Designing a minibinder against a DinB-like domain protein

The binder covers a patch of the target formed by the end of one helix, the glycine-containing loop that follows it, and a neighbouring helical stretch that leads toward a pair of acidic residues. The target is a DinB-like domain-containing protein from Chloroflexota, and the sequence shown may be one domain of it.

Target sequence: MEAMMLKETAAYLERIEDLREQISSLLQTLPHEALNWRPDESSDDHAMNSIAVLATHTAGAEHFWIGEVIGGLPTTRDRAAEFETVVGDTAVLLQTLQTVRQQTRTILQTLTQEDLDGVRQAHDRVVPTRWALLHVIDHTALHLGHMQITAQLWQGGQAVNAPRWFQRLK

Starting binder, 66 residues: VDLEKMSLEELARYVREEAEKAGMKPDRDELSILLYAVANRYLARNPGNGDLARRFAEAAKRVEKQ

Computed backbone of the complex, before any changes:
């Protein structure tokens, strides 16, 4: 199609979508009780976040960097509220992920080479567009790892059956 | 094309038509996102052109409410 995304941008999108899909799959394999569970509520220095908090926070960061910083969407992110997340249903988390998926796909289709090579304003800082895209990738991967370990702890140390990256390449 | 003379509705139609030429078929929410992206690009490329960027953002807000 003539509206093809830049090849570099498409590679970033593929990684972001794969990581987000792994989050969605994890959420769908867990009972609702596991979503709000926190591994160690007695720790003074190391309050651990639930899977629901981590999924919400990961989506919030993607929305901030790609939605607001790169794409110019209105400033609506409430980072503090993300860490107070409690959900009654997996569907709330999946809808949040789908909303940010739509935003990311739409915005990345608009990026020109000049945009990608350029900079954006993030609060009181100027950041490279490419840095923001790479940060969404590493941030999502980091918290996916946190969610996977949290799920294992909830199950008493049993591994969660998440597909490996090579099983997702088709 | 004289974007400064367009109404908010004309700006939204202009962006929809440009997206369609590029092979997209944006729904309402996608069109609003595209309008914000255009506003942001104008600010990034022409920091002193805030009036046109503001009008694209206002068009996005109107589209969201349809």
């Amino acid at each position: 199609m003539e509206a093809m995304m830049l090849k570099e941008t498409a590679a970033y999108l593929e990684r972001i979508e794969d990581l987000r899909e792994q989050i969605s799959s994890l959420l769908q394999t867990l009972p609702h009780e596991a979503l709000n569970w926190r591994p160690d509520e007695s720790s003074d220095d190391h309050a651990m976040n639930s899977i629901a908090v981590l999924a919400t926070h990961t989506a919030g960061a993607e929305h901030f960097w790609i939605g607001e910083v790169i794409g110019g969407l209105p400033t609506t992110r409430d980072r503090a509220a993300e860490f107070e997340t409690v959900v009654g249903d997996t569907a709330v988390l999946l809808q949040t992920l789908q909303t940010v998926r739509q935003q990311t796909r739409t915005i990345l289709q608009t990026l020109t080479q000049e945009d990608l090579d350029g900079v954006r304003q993030a609060h009181d800082r100027v950041v490279p567009t490419r840095w923001a895209l790479l940060h969404v990738i590493d941030h999502t991967a980091l918290h996916l790892g946190h969610m996977q370990i949290t799920a294992q702890l909830w199950q008493g140390g049993q591994a969660v059956n998440a597909p490996r990256w090579f099983q997702r390449l088709k | 094309v004289d974007l400064e003379k367009m109404s908010l509705e004309e700006l939204a139609r202009y962006v929809r038509e440009e997206a369609e030429k590029a092979g997209m078929k944006p729904d309402r929410d996608e069109l609003s996102i595209l309008l914000y992206a255009v506003a942001n690009r104008y600010l990034a490329r022409n920091p002193g052109n805030g009036d046109l960027a503001r009008r694209f953002a206002e068009a996005a807000k109107r589209v969201e409410k349809q």

All the structures and binding outcomes here come from computer prediction, and none is measured. The binder makes most of its contacts through its second helix. Each trial mutates the best design so far, called the parent, and is compared with it. Mutations always refer to the binder.

Trial 1. With I33Q and R41Q, predicted affinity is much lower, and no reliable complex emerges. In the parent, Ile33 lies against the target's Leu73, Gln103, Thr106 and Ile107, while Arg41 hydrogen-bonds to the backbone of target Thr110 and forms a salt bridge with Asp115. Glutamine is more polar than isoleucine and lacks arginine's charge, so either mutation could be responsible.

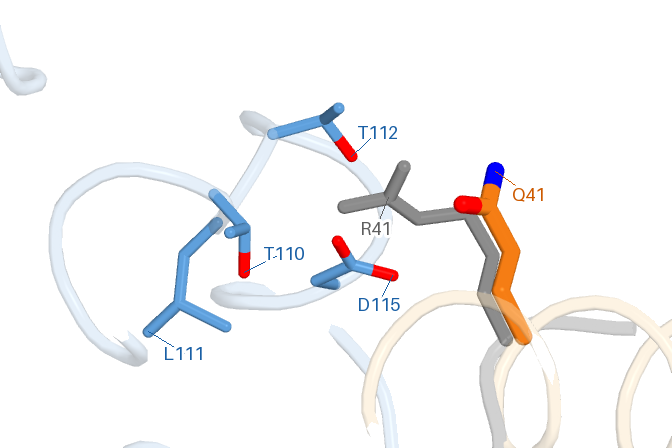
R41Q near target Thr110 and Asp115, with the variant laid onto the parent's pose; the old side chain is gray, the new one orange and the target's residues blue. Each close-up shows one of several predicted models, with close polar atoms joined by dashes; a bond that most other predictions lack is treated as absent in the text.

Trial 2. N40Y and R45N give a much lower predicted affinity and an uncertain binding position. The parent's Asn40 hydrogen-bonds to the backbone of target Ile70 and rests on Gly71 and Gly72, where a tyrosine ring may be too bulky. Asparagine at 45 also cannot replace arginine's salt bridge to target Glu114.

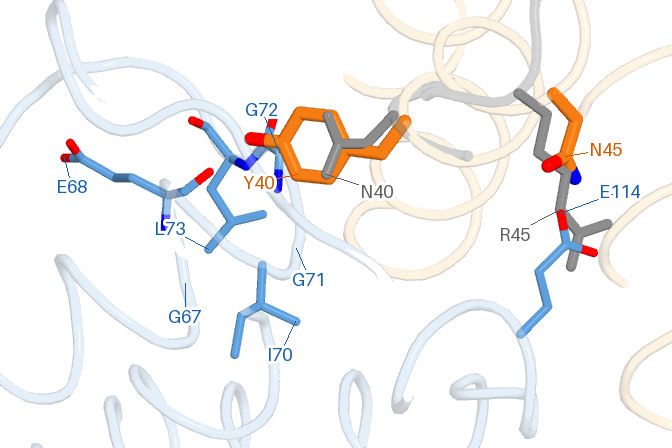
N40Y and R45N superimposed on the parent's pose, with target Ile70, Gly71, Gly72 and Glu114.

Trial 3. For Y36R with Y42F, predicted affinity is lower. Arg36 touches the target's Leu73 and Pro74 as tyrosine does, and binder Ala44 gains contact with target Arg120. Position 42 has no steady contact before or after. An aromatic ring may suit the nonpolar leucine and proline better than a charged chain, though Y42F could contribute.

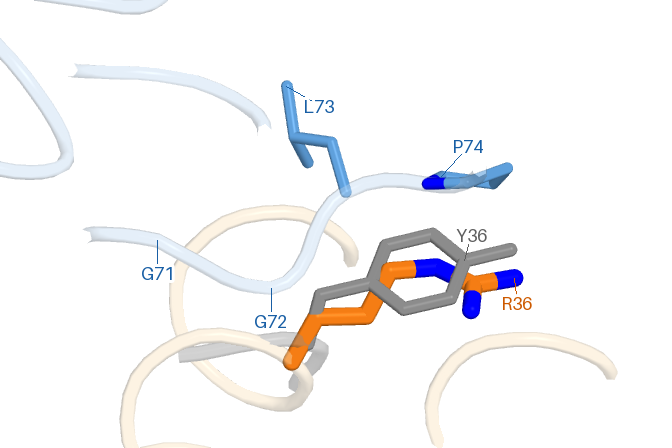
Y36R beside target Leu73 and Pro74.

Trial 4. G23M alone leaves predicted affinity much lower, without a dependable pose. Gly23, in the loop after the binder's first helix, only grazes target Met1. Glycine allows backbone angles that other residues resist, so the cause may be the loop's shape.

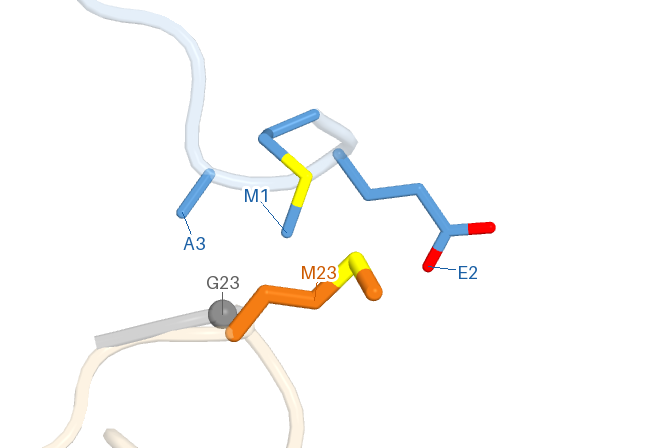
G23M laid onto the parent's pose, near target Met1, Glu2 and Ala3.

Trial 5. Predicted affinity is much lower for L34Q with A44E, and the binder cannot be placed with confidence. The parent's Leu34 rests on target Thr106, and Ala44 just brushes target Arg120. The pair swaps nonpolar side chains for a polar and a charged one, which may be costly to shield from water, but their effects cannot be separated.

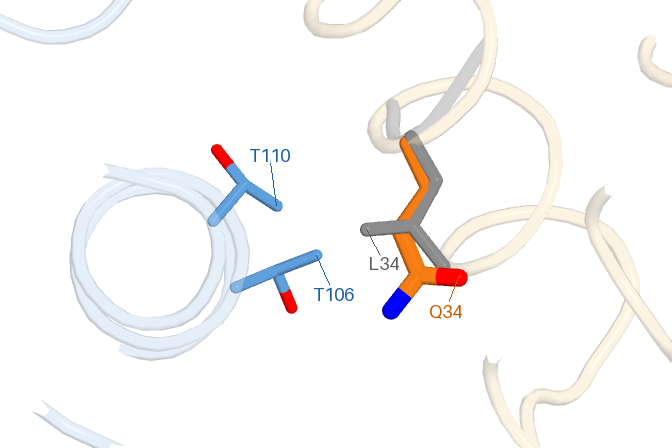
L34Q with target Thr106 and Thr110.

Trial 6. R41Y makes predicted affinity much lower and leaves the complex ill-defined. This mutation isolates Arg41. Tyrosine cannot form the salt bridge to target Asp115, and its stiff ring is probably ill-suited to reaching the Thr110 backbone.

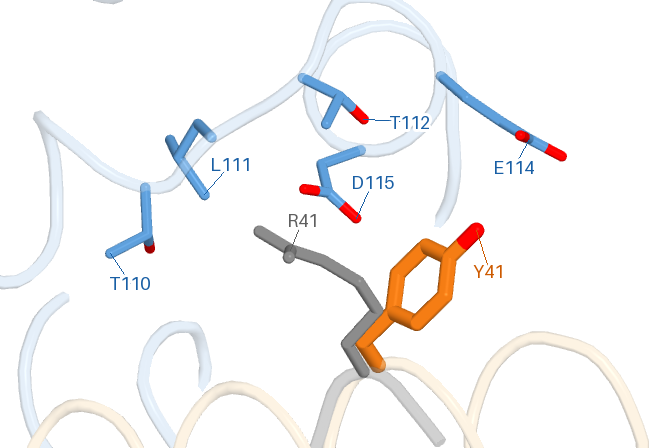
R41Y near target Thr110, Glu114 and Asp115.

Trial 7. With D29E and E64A, predicted affinity is much higher, and this variant becomes the parent. Asp29, on the second helix, only skims target Gln102; Glu29 has no steady contact, nor does position 64 on the third helix in either form. The contacts shift elsewhere: binder Asp27 and Glu30 leave Gln102, while Glu30 gains target Thr106, Leu34 gains Thr110 and Tyr36 gains Gly72. Glutamate favors helices more than aspartate does and may help seat this one, but neither mutation is tested alone.

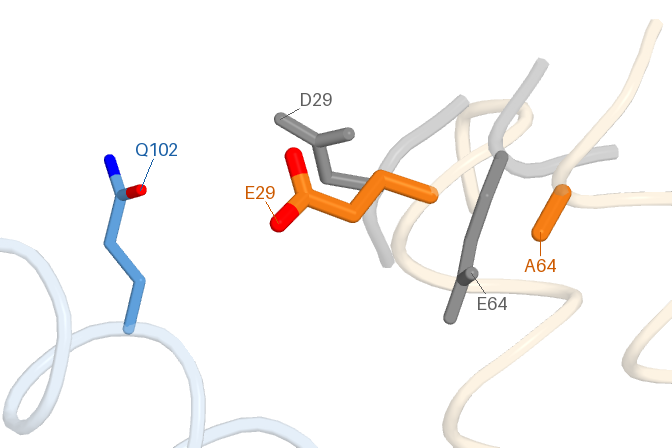
D29E and E64A, with target Gln102.

Trial 8. R41E yields a much lower predicted affinity and no trustworthy pose. Glutamate cannot donate arginine's hydrogen bond to the target's Thr110 backbone, and it would bring negative charge toward Asp115, probably turning attraction into repulsion.

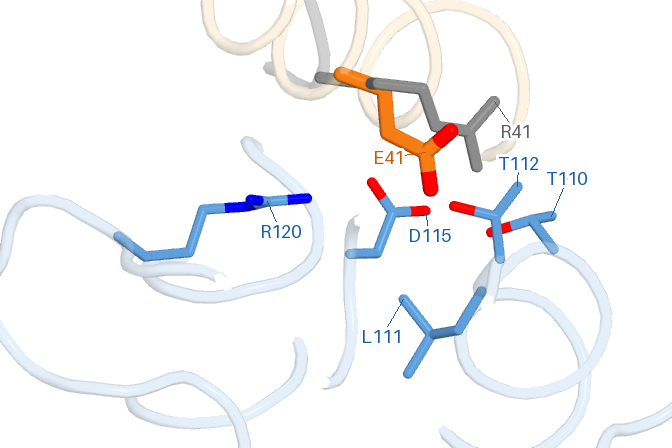
R41E overlaid on the parent's pose, near target Thr110, Asp115 and Arg120.

Trial 9. After E30A, predicted affinity is much lower. Glu30 lies against target Thr106, which alanine hardly reaches. Since no salt bridge is involved, the length of the glutamate side chain may be part of its value.

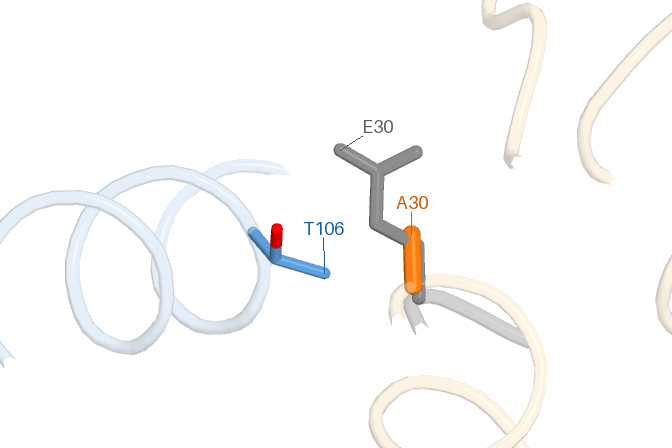
E30A beside target Thr106.

Trial 10. K25N also has a much lower predicted affinity. Neither lysine nor asparagine at this loop position touches the target steadily, so the contacts do not explain the result.

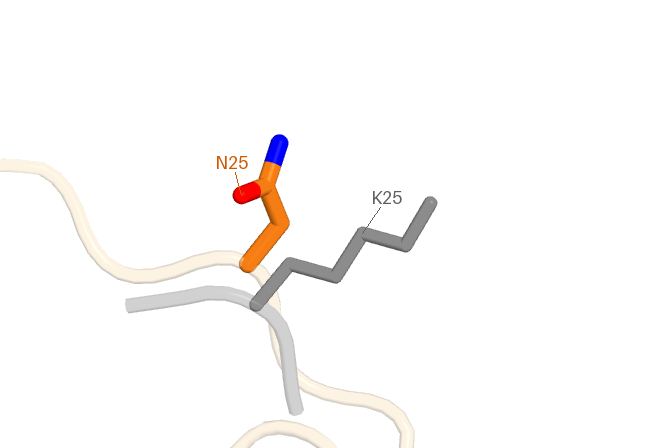
K25N, with no target residue close enough to be drawn.

Trial 11. Combining E30D and Y36K makes predicted affinity much lower, with no convincing complex. Aspartate keeps the charge at 30 but shortens the reach toward target Thr106. Lysine removes the ring that covers target Gly72, Leu73 and Pro74. Both changes plausibly weaken packing.

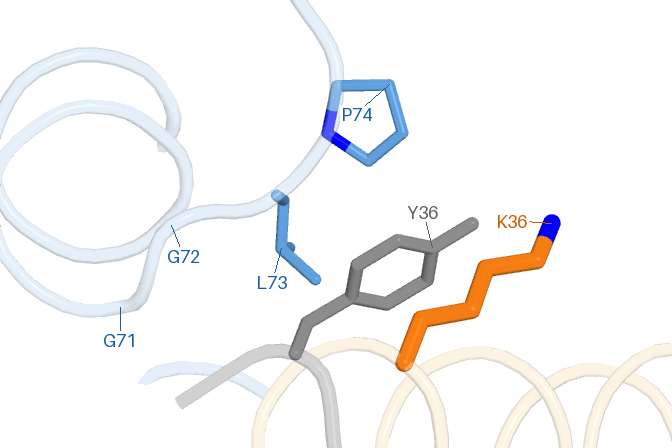
Y36K beside target Gly72, Leu73 and Pro74.

Trial 12. For Y36Q and A44Y, predicted affinity is much lower. Gln36 adds a hydrogen bond to the backbone of target Gly72 and keeps Leu73, but loses Pro74. Tyr44 meets target Arg120, as alanine does in this parent, and adds a hydrogen bond to the Gln121 backbone. Binder Glu30 comes away from target Thr106. The new bonds apparently do not repay the lost packing.

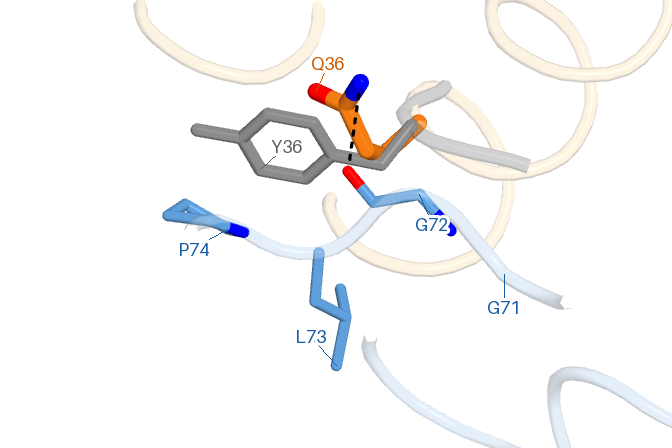
Y36Q with target Gly72, Leu73 and Pro74.

Trial 13. I33F results in a much lower predicted affinity. Phenylalanine still touches the target's Leu73, Gln103 and Thr106, but loses Ile107. Both side chains are hydrophobic, so shape is the likely cause: branched isoleucine seems to enter a recess that the larger, flat ring cannot.

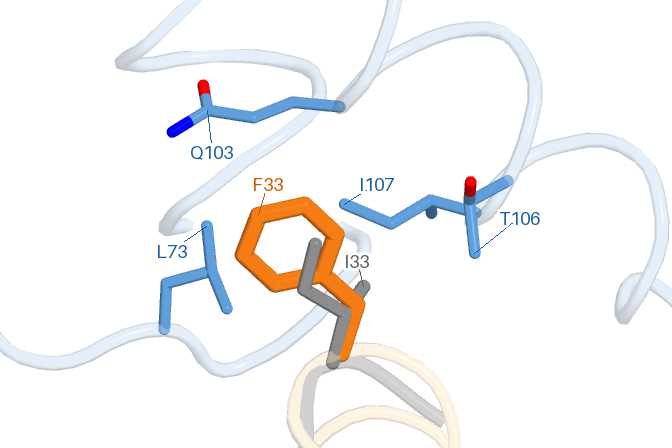
I33F among target Leu73, Gln103, Thr106 and Ile107.

Trial 14. Predicted affinity is much lower with M24R and Y36M, and the pose is unreliable. Arginine puts a charge where the loop residue Met24 leans on target Gln109. Methionine at 36 is nonpolar but lacks the broad face that tyrosine offers the target's Gly72 to Pro74 loop. Either could matter.

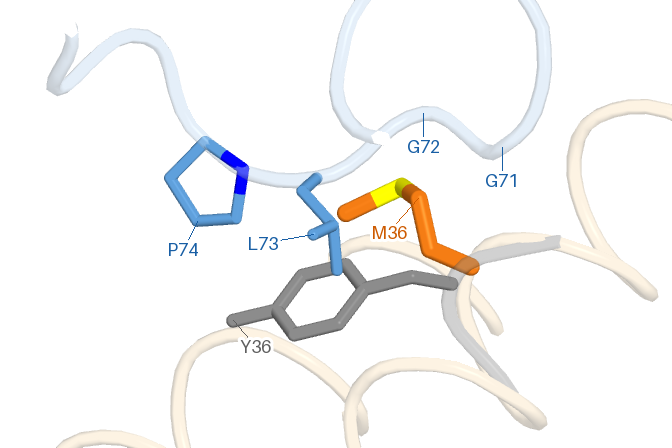
Y36M beside target Gly72, Leu73 and Pro74.

Trial 15. G23K with R41K gives a much lower predicted affinity. Lys41 preserves the bonds to the target's Thr110 backbone and Asp115, but not arginine's packing against Asp115. Lys23 has no steady contact, where glycine grazes target Glu2. The shift seen in trial 7 reverses, with binder Asp27 and Glu30 returning to target Gln102. Positive charge at 41 may be insufficient, or the loss of Gly23 may be to blame, as trial 4 suggests.

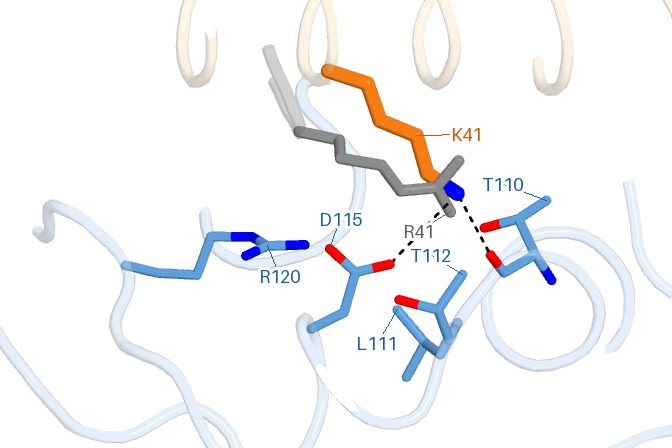
R41K near target Thr110 and Asp115.

Trial 16. R45M leaves predicted affinity much lower. Arg45 both lies against target Glu114 and forms a salt bridge with it, whereas methionine makes no steady contact. Binder Leu34 also loses target Thr110. The charge pair probably holds this end of the helix in place.

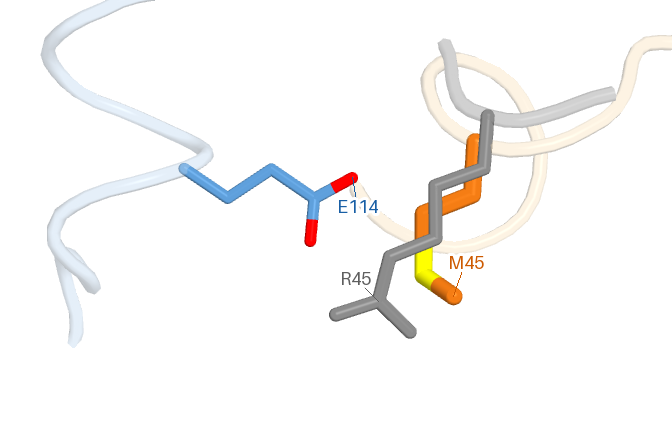
R45M with target Glu114.

Trial 17. With L34A, predicted affinity is higher, and the mutation is carried forward. Leucine touches target Thr106 and Thr110, while alanine only brushes Thr110. Less contact is favored here, perhaps because leucine crowds the gap between the helices.

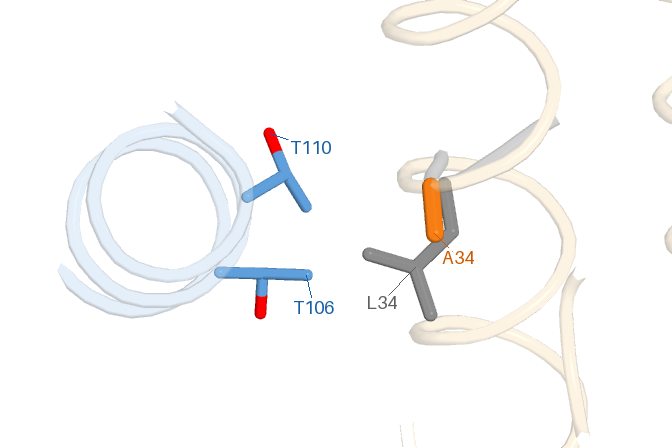
L34A facing target Thr106 and Thr110.

Trial 18. A34V and L43K bring a higher predicted affinity, and both enter the parent. Valine restores packing against target Thr110 with less bulk than leucine. Position 43 makes no steady target contact in either form, though lysine may suit a solvent-facing site. The gain belongs to the pair.

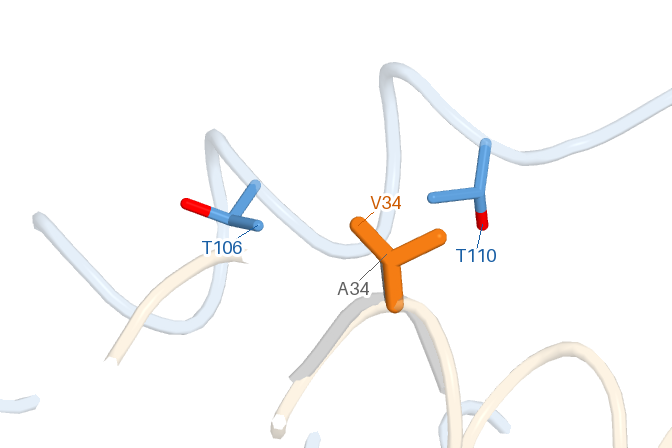
A34V facing target Thr106 and Thr110.

Trial 19. For A22I with E30Y, predicted affinity is lower. Ile22, on the first helix, grazes target Met4 as alanine does, and also Gln109. Tyr30 keeps target Thr106 and adds packing and a hydrogen bond with Gln102. Contact with Gln102 also marks the starting design and trial 15, so it may signal a less favorable seating, though A22I could contribute.

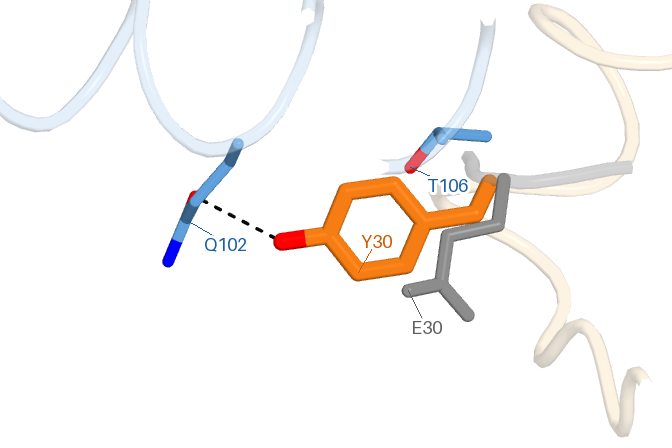
E30Y with target Gln102 and Thr106.

The best design overall comes from trial 18 and differs from the start by D29E, L34V, L43K and E64A. Its predicted affinity is much higher than the starting design's, and its interface is modelled with confidence.

Final sequence: VDLEKMSLEELARYVREEAEKAGMKPDREELSIVLYAVANRYKARNPGNGDLARRFAEAAKRVAKQ

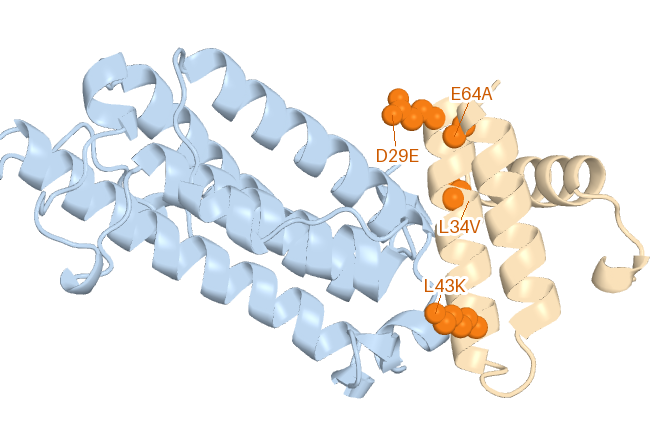
The whole final complex, with the target pale blue, the binder pale orange and the side chains that differ from the start as orange spheres.

The predictions favor a binder helix with close-fitting packing at one end and positive charge at the other. Binder Ile33 fits among the target's Leu73, Gln103, Thr106 and Ile107, Glu30 reaches Thr106, and a small nonpolar residue at 34 faces Thr110. Arg41 engages the target's Thr110 backbone and Asp115, and Arg45 pairs with Glu114. Tyr36 covers the target's Gly72 to Pro74 loop, Ala37 makes a backbone hydrogen bond with Gly71, and Asn40 bonds to the Val69 and Ile70 backbone. Keeping these last binder residues is a more tentative preference, since 36 and 40 change only alongside other mutations and 37 is never varied.

The predictions disfavor replacing either arginine, putting a large ring at 33, shortening the side chain at 30, or altering the binder's loop residues Gly23 and Lys25. They also give no support to adding hydrogen bonds at the expense of the existing fit.